Self-study: an acyl-CoA thioesterase and a small protein binder

The target is an acyl-CoA thioesterase from Nocardioides, an enzyme of the family that cuts the thioester bond of acyl-CoA molecules; the sequence shown may be one domain of it. The binder is a 70-residue miniprotein. Structures and outcomes here are all computed: each result is a forecast of how binding would change, and nothing was measured in a laboratory.

Target sequence: MSASAAPAPPDRSTSTAGWWSTEIQVWWRDFDELGHMTAAAYPAAFEEGVGRFVTERWERPSPAYVTARTSIEYLSEVRRARLPITLHVRPAHIGVTSFVVDLVLSDAGGTRCSAAQTRYVAWDTDRRSSRHLTDDERARLLG

Starting binder sequence: DIDIKFLIRLIAEKIEKGFDFVTIDFEYKGKPYELFADLNNNVVEVSEDGYGYIPVILNLTKEEYLELAR

Co-folded model of the target and the binder:
């Protein structure tokens, strides 16, 4: 039997207790005429939050990685009155040249507004290609 | 469980489209899977549930994928 120790992808009921988190700045233009945060704002918030996560975990000011895939579920609207929003991040898989994180976005009232899973590939900026994660980088992502 | 030639064919299709790394969703014997491949580093990983990624050791060049997929 192929048993996985990795947790299931997040949904509306997944606890984020113990996850790394950060508040995300959103701007007036991130909201549409109806007062809802636009769908385009979510990937930007994820990229900003993951950037902080990796920067802190690797202790490196400009960590190099590229996005390979993002899956996003839009669970509840984000309205201006419910700011700030908080992004919660958990490593889901640490591979050879890539890592996968689970993402949950919550509003100020604790409502889960979005859940996502994103794969990032470690990048060598000089060669402009993927690279191996180091053992230290792998350990640091796990905390 | 999954026929290696089946995986090679999936990856070869993406090589023909010019990808250096790729995530592929596929179905095999009625079950959904996700594959991640980083061709420049000989990485192939497969997961049935999206979290339990298992390495598949192939050590093939892009040219070898294309040849074996025929």
């Amino acid at each position: 039997m192929s048993a996985s120790a990795a947790p299931a992808p997040p949904d509306r009921s997944t606890s984020t207790a113990g996850w790394w988190s950060t508040e995300i700045q959103v701007w007036w233009r991130d909201f549409d005429e109806l007062g809802h945060m636009t769908a385009a704002a979510y990937p930007a918030a994820f990229e900003e939050g993951v950037g902080r996560f990796v920067t802190e975990r690797w202790e490196r000011p400009s960590p190099a990685y590229v996005t390979a895939r993002t899956s996003i579920e839009y669970l509840s609207e984000v309205r201006r009155a419910r700011l700030p929003i908080t992004l919660h991040v958990r490593p889901a898989h640490i591979g050879v040249t890539s890592f996968v994180v689970d993402l949950v976005l919550s509003d100020a009232g604790g409502t889960r507004c979005s859940a996502a899973q994103t794969r990032y590939v470690a990048w060598d900026t000089d060669r402009r290609s993927s690279r191996h994660l180091t053992d230290d980088e792998r350990a640091r992502l796990l905390g | 469980d999954i026929d290696i030639k089946f995986l090679i064919r999936l990856i070869a299709e993406k090589i023909e489209k010019g990808f250096d790394f790729v995530t592929i969703d596929f179905e095999y014997k009625g079950k959904p899977y996700e594959l991640f491949a980083d061709l420049n580093n000989n990485v192939v990983e497969v997961s049935e549930d999206g979290y339990g990624y298992i390495p598949v050791i192939l050590n093939l060049t892009k040219e070898e994928y294309l040849e074996l997929a025929r």

The starting design lays three strands and their loops against the target. On strand 1, Phe21 packs against the target's Val66, Ala68 and Val121, Thr23 rests on Arg69, and Asp25 forms a salt bridge with Arg69. On strand 2, Glu34 forms salt bridges with Arg69 and Arg119, Phe36 packs on Ser98, Arg119 and Val121, and Asp38 hydrogen-bonds to Thr97 and Ser130. Asn41, in a loop, packs on Thr97 and His132 and hydrogen-bonds to Ser130. On strand 3, Val43 packs on Val96, while Glu45 hydrogen-bonds to His93 and forms a salt bridge with Arg119. In the last loop, Tyr51 packs on target residues 6 to 9 and hydrogen-bonds to Asp102 and the backbone of Ala8, and Tyr53 packs on His93 and Arg119.

In each round, mutations are made to the working design, the best version so far. They are carried forward only if the predicted binding improves.

Round 1. Is the interaction with the target likely to be reinforced by Thr23Val?

Result: Yes, likely reinforced, by a plain margin, and Val23 joins the working design. Position 23 is on strand 1, and both side chains pack on the target's Arg69. Valine swaps threonine's hydroxyl for a methyl, so a likely reason is that a greasier side chain suits this contact better.

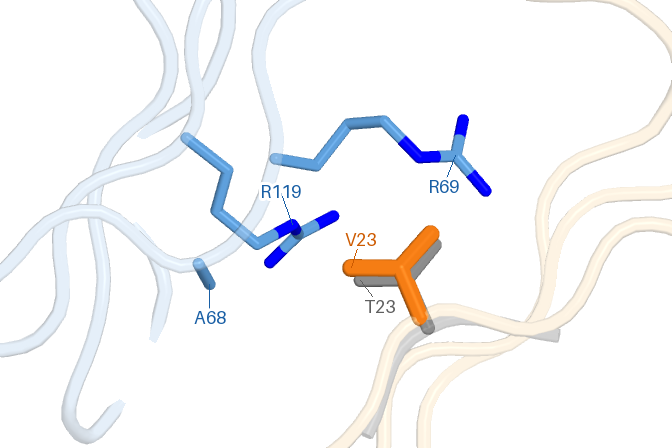
Close-up of Thr23Val, with the old side chain in gray, the new one in orange and the target's Ala68, Arg69 and Arg119 in blue. Here and below, any dashes link polar atoms that lie close in one sampled model; only those that persist from model to model count as bonds in the text.

Round 2. Suppose Phe36Trp/Asn41Met were introduced into the binder. What would happen to its binding?

Result: It would probably weaken, plainly, so neither mutation is kept. On strand 2, Trp36 keeps all of Phe36's contacts and adds packing on the target's Ala68 and a hydrogen bond to Ser98. In the loop, Met41 still packs on Thr97 and His132 and reaches Arg131, but it cannot replace asparagine's hydrogen bond to Ser130. The binder's Phe21 also loses Val66. The lost polar contact may matter, though the pair leaves the blame unassigned.

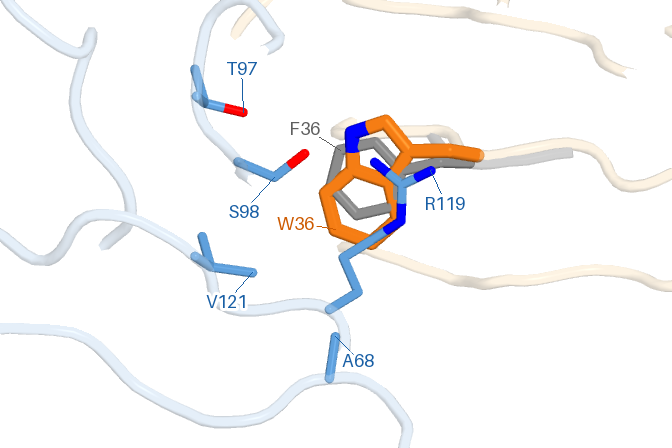
Close-up of Phe36Trp, with the target's Ala68, Thr97, Ser98, Arg119 and Val121.

Round 3. Say we engineered Phe21Ile/Asn41Gly into the binder. Gain, loss, or no real change in binding?

Result: Loss, and a large one by prediction; the working design stands. Phe21 packs on the target's Val66, Ala68 and Val121, whereas the smaller Ile21 reaches only Val121. Gly41 has no side chain with which to hold Ser130 or pack on Thr97 and His132, and the binder's Asp38 loses its packing on Thr97. A new hydrogen bond from the backbone of Val23 to Arg69 does not make up for this. Lost side-chain surface probably contributes, but the two mutations cannot be separated.

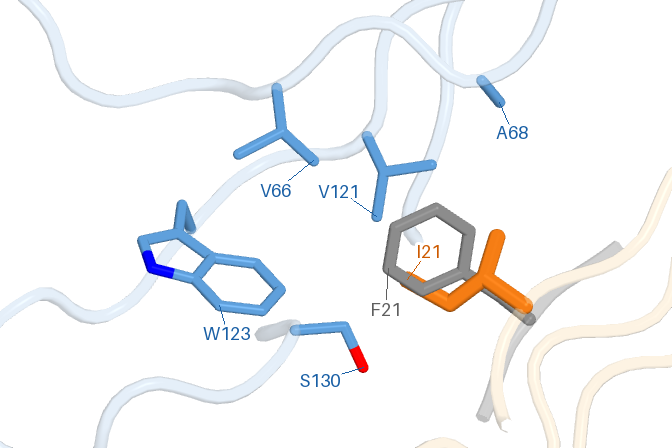
Close-up of Phe21Ile, with the target's Val66, Ala68, Val121, Trp123 and Ser130.

Round 4. Is the interaction with the target likely to be reinforced by Phe36Ile/Glu45Asn?

Result: No, likely undermined, and heavily; both mutations are dropped. Before the change, Phe36 packs on the target's Ser98, Arg119 and Val121, and Glu45 pairs with Arg119 while hydrogen-bonding to His93. The model gives no reliable placement for the variant, so its new contacts are unknown. It does remove an aromatic ring and a negative charge together, and either loss could be responsible.

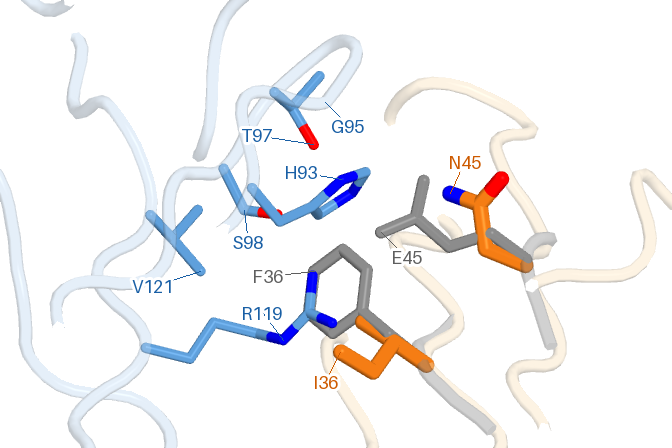
Close-up of Phe36Ile/Glu45Asn, laid onto the earlier design's pose, with the target's His93, Gly95, Thr97, Ser98, Arg119 and Val121.

Round 5. Suppose Val23Leu/Tyr53Leu were introduced into the binder. What would happen to its binding?

Result: It would probably weaken by a large margin, and the working design is unchanged. Leu23 keeps Arg69 and adds Ala68, but Leu53, in the last loop, keeps His93 and loses Arg119. Phe21 shifts from Val66 and Ala68 towards Trp123 and Ser130, and Glu45 gives up its packing on His93 while gaining a hydrogen bond to the backbone of Val96. Losing the aromatic ring at 53 may hurt, but the bulkier residue at 23 may too.

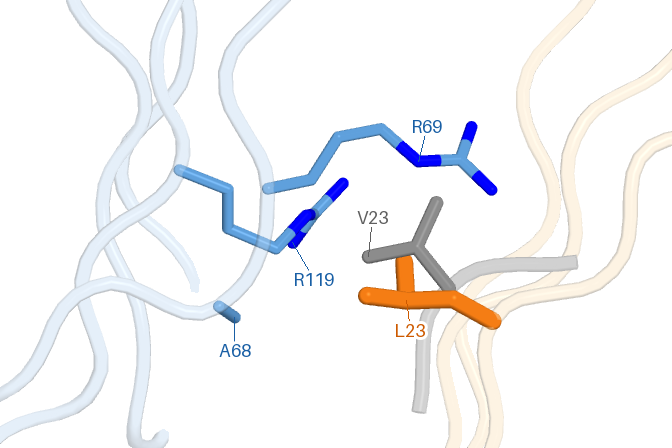
Close-up of Val23Leu, with the target's Ala68, Arg69 and Arg119.

Round 6. Say we engineered Asp38Glu into the binder. Gain, loss, or no real change in binding?

Result: Loss, predicted to be large, so Asp38 stays. This strand 2 residue hydrogen-bonds to the target's Thr97 and Ser130 and packs on Thr97. Glutamate has the same charge on a longer side chain, which suggests that length matters here as well as charge. The variant's own position is too uncertain to show what replaces those contacts.

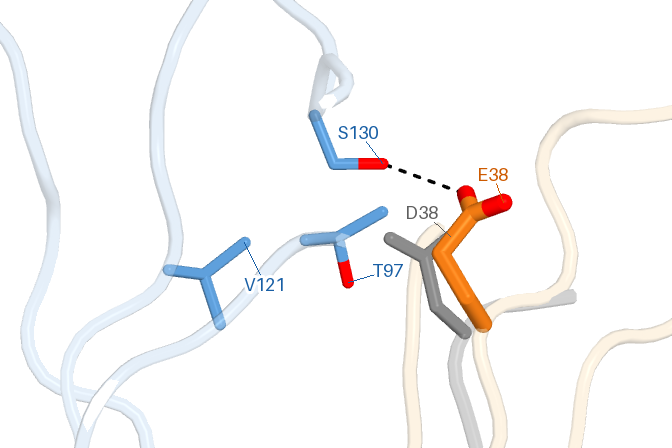
Close-up of Asp38Glu, with the target's Thr97, Val121 and Ser130.

Round 7. Is the interaction with the target likely to be reinforced by Phe36Met/Glu45Val?

Result: No, likely undermined, again by a large margin, and neither mutation is retained. Met36 is greasy but not aromatic, and Val45 cannot form Glu45's salt bridge with Arg119 or its hydrogen bond to His93. That missing charge is a plausible cause, but the ring goes at the same time, and the variant's pose cannot be trusted to settle the matter.

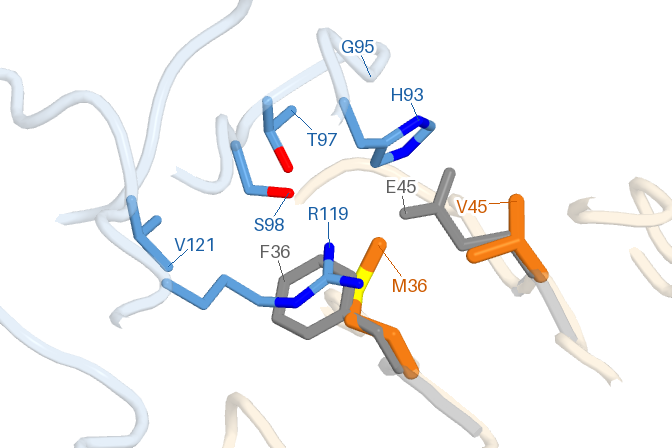
Close-up of Phe36Met/Glu45Val, laid onto the earlier design's pose, with the target's His93, Gly95, Thr97, Ser98, Arg119 and Val121.

Round 8. Suppose Ile24Trp/Gly50Met were introduced into the binder. What would happen to its binding?

Result: It would probably weaken greatly, and the working design carries on without them. Neither original residue, Ile24 on strand 1 or Gly50 in a loop, has a steady contact with the target. Trp24 only grazes Arg69, Met50 packs on Pro9, and Glu45 loses its packing on His93. These modest shifts do not explain so large a drop.

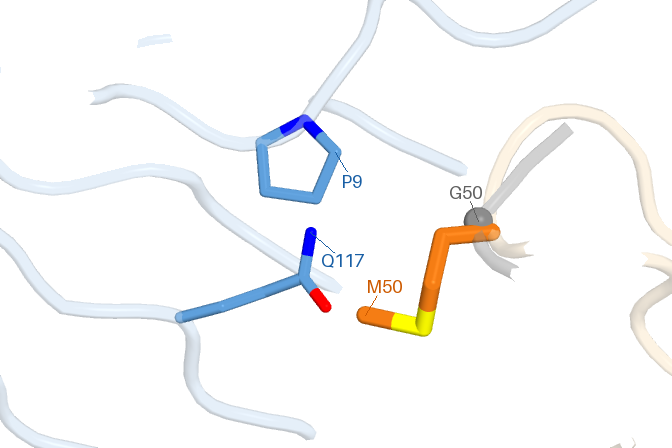
Close-up of Gly50Met, with the target's Pro9 and Gln117.

Round 9. Say we engineered Val23Glu into the binder. Gain, loss, or no real change in binding?

Result: Loss, and a large one in the prediction, so valine remains. Glu23 packs on Arg69 and Arg119 and forms a salt bridge with Arg119. Meanwhile the binder's Glu34 loses its salt bridges with both arginines, and Phe21 loses Val66. The new acid probably competes with one already there, bringing little net benefit.

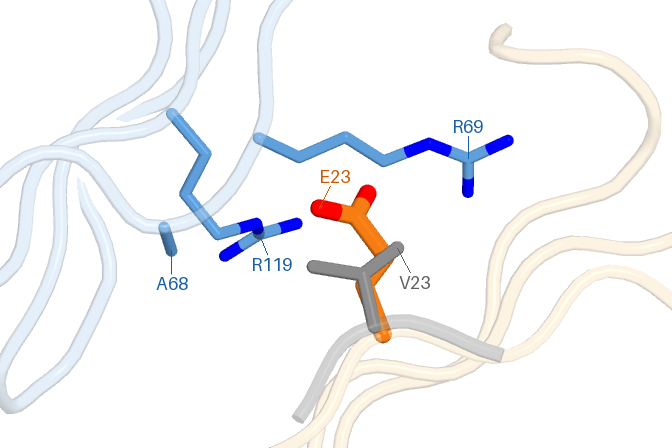
Close-up of Val23Glu, with the target's Ala68, Arg69 and Arg119.

Round 10. Is the interaction with the target likely to be reinforced by Phe36Met/Asp38Thr?

Result: No, likely undermined, and by a wide margin; both mutations are set aside. They alter neighbouring contacts on strand 2: Phe36's packing on Ser98, Arg119 and Val121, and Asp38's hydrogen bonds to Thr97 and Ser130. Threonine is polar but lacks aspartate's charge, which may count against it. With no dependable pose and two changes at once, the cause stays open.

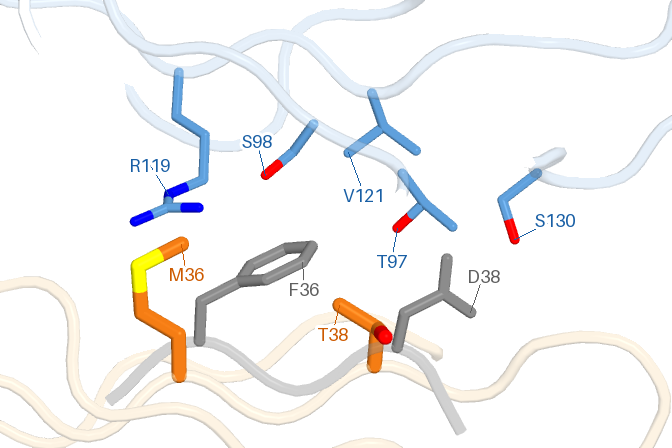
Close-up of Phe36Met/Asp38Thr, laid onto the earlier design's pose, with the target's Thr97, Ser98, Arg119, Val121 and Ser130.

Round 11. Suppose Val23Asp were introduced into the binder. What would happen to its binding?

Result: It would probably weaken, plainly but not drastically, and Val23 is kept. Asp23 forms salt bridges with both Arg69 and Arg119, while Glu34 loses its own with Arg69. As with glutamate, the added acid seems to share arginines that already have partners, so more salt bridges need not mean better predicted binding.

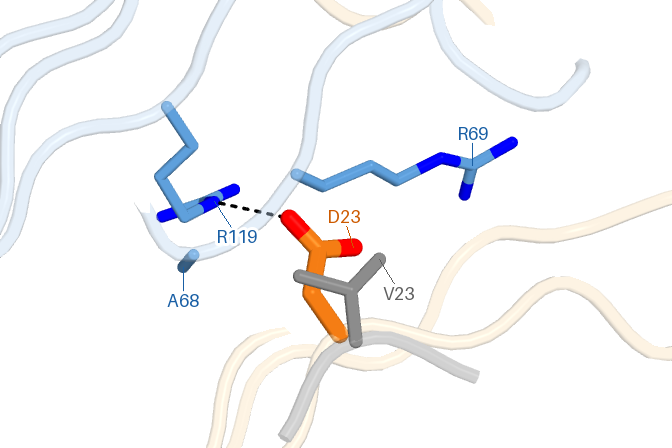
Close-up of Val23Asp, with the target's Ala68, Arg69 and Arg119.

Round 12. Say we engineered Glu45Gln into the binder. Gain, loss, or no real change in binding?

Result: Loss, computed to be large, so Glu45 stays in place. Gln45 on strand 3 keeps the hydrogen bond to His93 and makes one to Arg119, but loses the packing on His93 and the salt bridge. Glutamine is close to glutamate in size but uncharged, so the negative charge facing Arg119 is probably what matters.

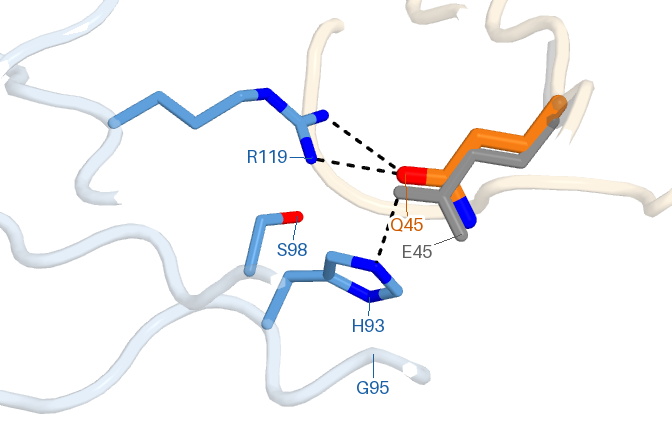
Close-up of Glu45Gln, with the target's His93, Gly95, Ser98 and Arg119.

Round 13. Is the interaction with the target likely to be reinforced by Lys14Glu/Val23Thr?

Result: No, likely undermined, by a plain margin, and the working design keeps Lys14 and Val23. Residue 14, on helix 1, has no steady target contact before or after. Thr23 packs on Arg69 just as valine does. The loss agrees with round 1, where valine was favored over threonine, but the charge reversal at 14 could also play a part.

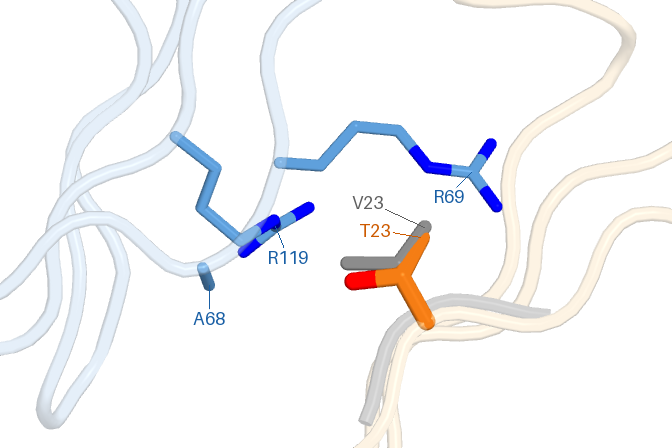
Close-up of Val23Thr, with the target's Ala68, Arg69 and Arg119.

Round 14. Suppose Gly52Asn/Tyr53Trp were introduced into the binder. What would happen to its binding?

Result: It would likely improve, by a plain margin, and both mutations enter the working design. Trp53 packs on His93 and Arg119, as Tyr53 did, and its larger aromatic surface may suit them better. Asn52 has no steady contact, but its share cannot be ruled out. Glu34 loses its salt bridges with Arg69 and Arg119, yet the forecast still improves.

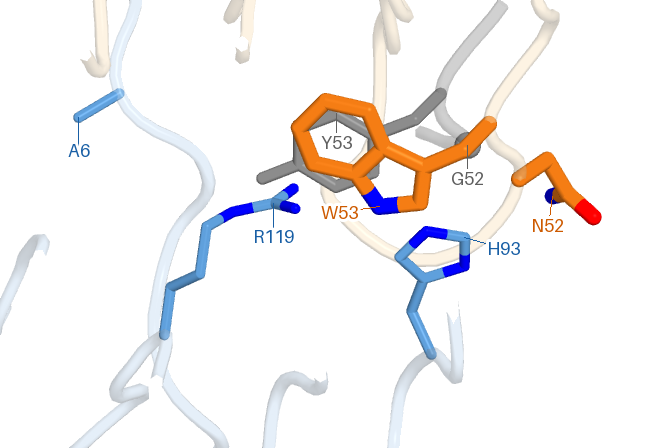
Close-up of Tyr53Trp/Gly52Asn, with the target's Ala6, His93 and Arg119.

Round 15. Say we engineered Phe26Lys into the binder. Gain, loss, or no real change in binding?

Result: Loss, and the prediction makes it large, so Phe26 is retained. Neither side chain at this strand 1 position has a steady target contact, but the whole pose shifts. Swapping a greasy ring for a charged chain may disturb the binder itself, though the contacts cannot confirm that.

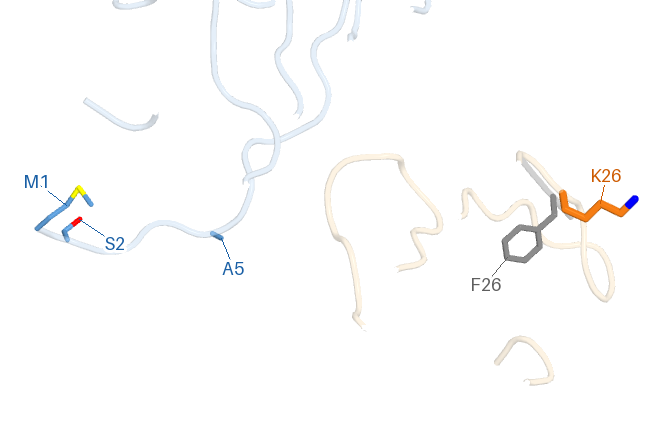
Close-up of Phe26Lys, with the target's Met1, Ser2 and Ala5.

Round 16. Is the interaction with the target likely to be reinforced by Glu45Leu?

Result: No, likely undermined, and severely; glutamate is kept. Leucine can offer neither the salt bridge to Arg119 nor the hydrogen bond to His93, and an uncharged side chain again appears to be a poor substitute. The variant's pose is too unsure to show its actual contacts.

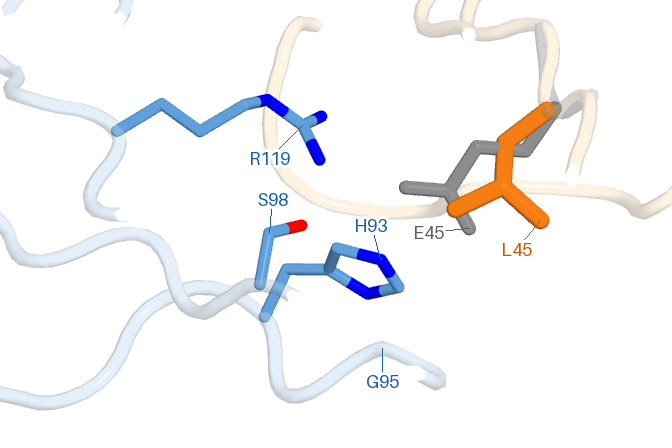
Close-up of Glu45Leu, laid onto the earlier design's pose, with the target's His93, Gly95, Ser98 and Arg119.

Round 17. Suppose Phe36Leu were introduced into the binder. What would happen to its binding?

Result: It would probably weaken by a large margin, so Phe36 stays. Leu36 keeps Arg119 but loses Ser98 and Val121. Elsewhere, Phe21 loses Val66 and Glu45 its packing on His93, while Glu34 regains a salt bridge with Arg69 and the backbone of Val23 hydrogen-bonds to the same arginine. With this mutation on its own, the likely reason is the loss of the broad aromatic ring.

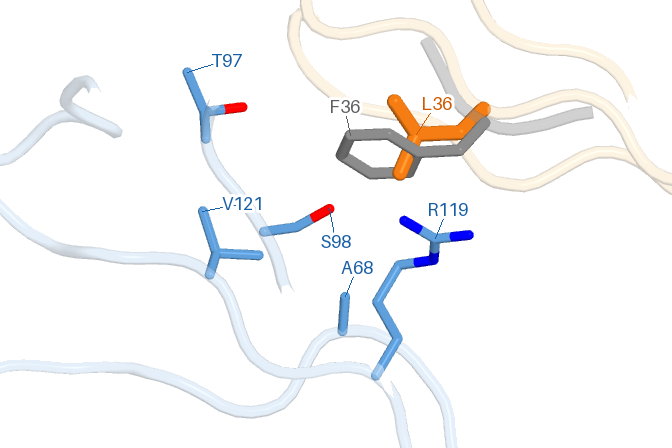
Close-up of Phe36Leu, with the target's Ala68, Thr97, Ser98, Arg119 and Val121.

Round 18. Say we engineered Glu34Asn/Phe36Met into the binder. Gain, loss, or no real change in binding?

Result: Loss, once more predicted to be large, and neither mutation is adopted. Residue 34 has no steady target contact before or after. Met36 keeps only Arg119, the pose shifts, Phe21 trades Val66 for Arg119, and Glu45 loses its packing on His93. Losing the ring at 36 is the likelier cause, though the change at 34 is not tested alone.

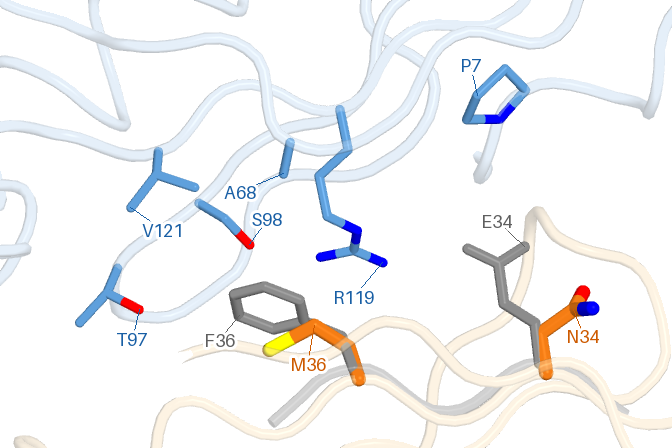
Close-up of Phe36Met/Glu34Asn, with the target's Pro7, Ala68, Thr97, Ser98, Arg119 and Val121.

Round 19. Is the interaction with the target likely to be reinforced by Phe19Gln?

Result: No, likely left as is, so the working design keeps Phe19. This loop residue has no steady contact with the target as phenylalanine or as glutamine, which fits a prediction of almost no change.

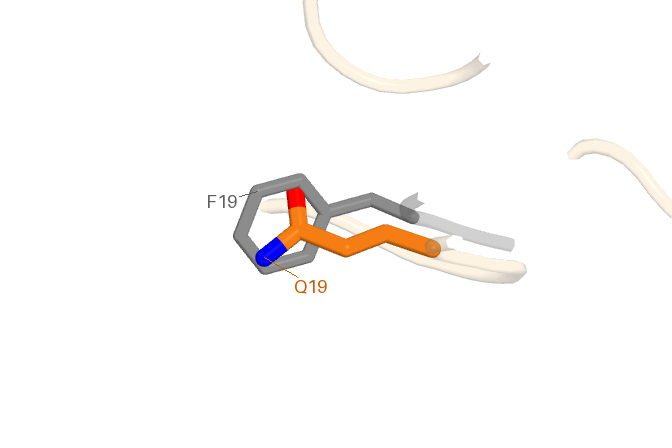
Close-up of Phe19Gln, where no target residue lies close enough to be drawn.

The best design overall is therefore the one from round 14. It differs from the start by Thr23Val, Gly52Asn and Tyr53Trp, and its predicted binding is far better than the starting design's.

Final binder sequence: DIDIKFLIRLIAEKIEKGFDFVVIDFEYKGKPYELFADLNNNVVEVSEDGYNWIPVILNLTKEEYLELAR

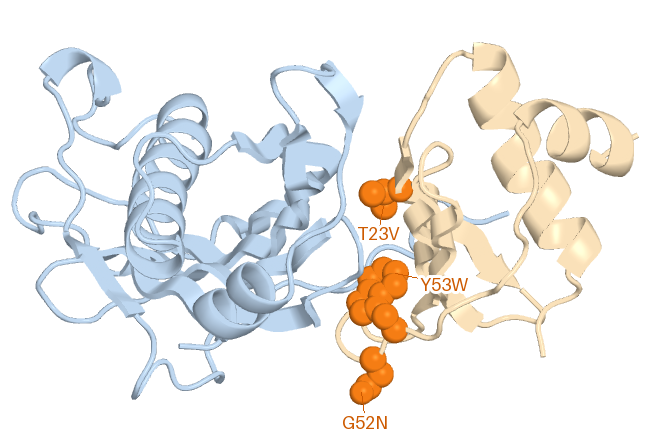
The whole final complex, with the target in pale blue, the binder in pale orange and the side chains that differ from the start as orange spheres.

What does this target want from a binder? The predictions favor an aromatic ring at 36, over the target's Ser98, Arg119 and Val121: leucine alone is much worse, and isoleucine and methionine fail in company. Tryptophan there remains unsettled, as it was tried only alongside Asn41Met. They favor glutamate at 45, facing His93 and Arg119, since neither glutamine nor leucine can stand in for it. They favor aspartate at 38, near Thr97 and Ser130, where even glutamate does badly. At 23, beside Arg69, a small greasy valine does best; avoid adding an acid there, even though it finds an arginine to pair with. At 53, tryptophan over His93 and Arg119 looks favorable, with some credit possibly due to Asn52. Phe21 and Asn41 are best left alone, though their changes were never tested singly. Finally, a residue that does not touch the target is not always free to change: position 19 tolerates a polar swap, while a charge at 26 is predicted to be costly.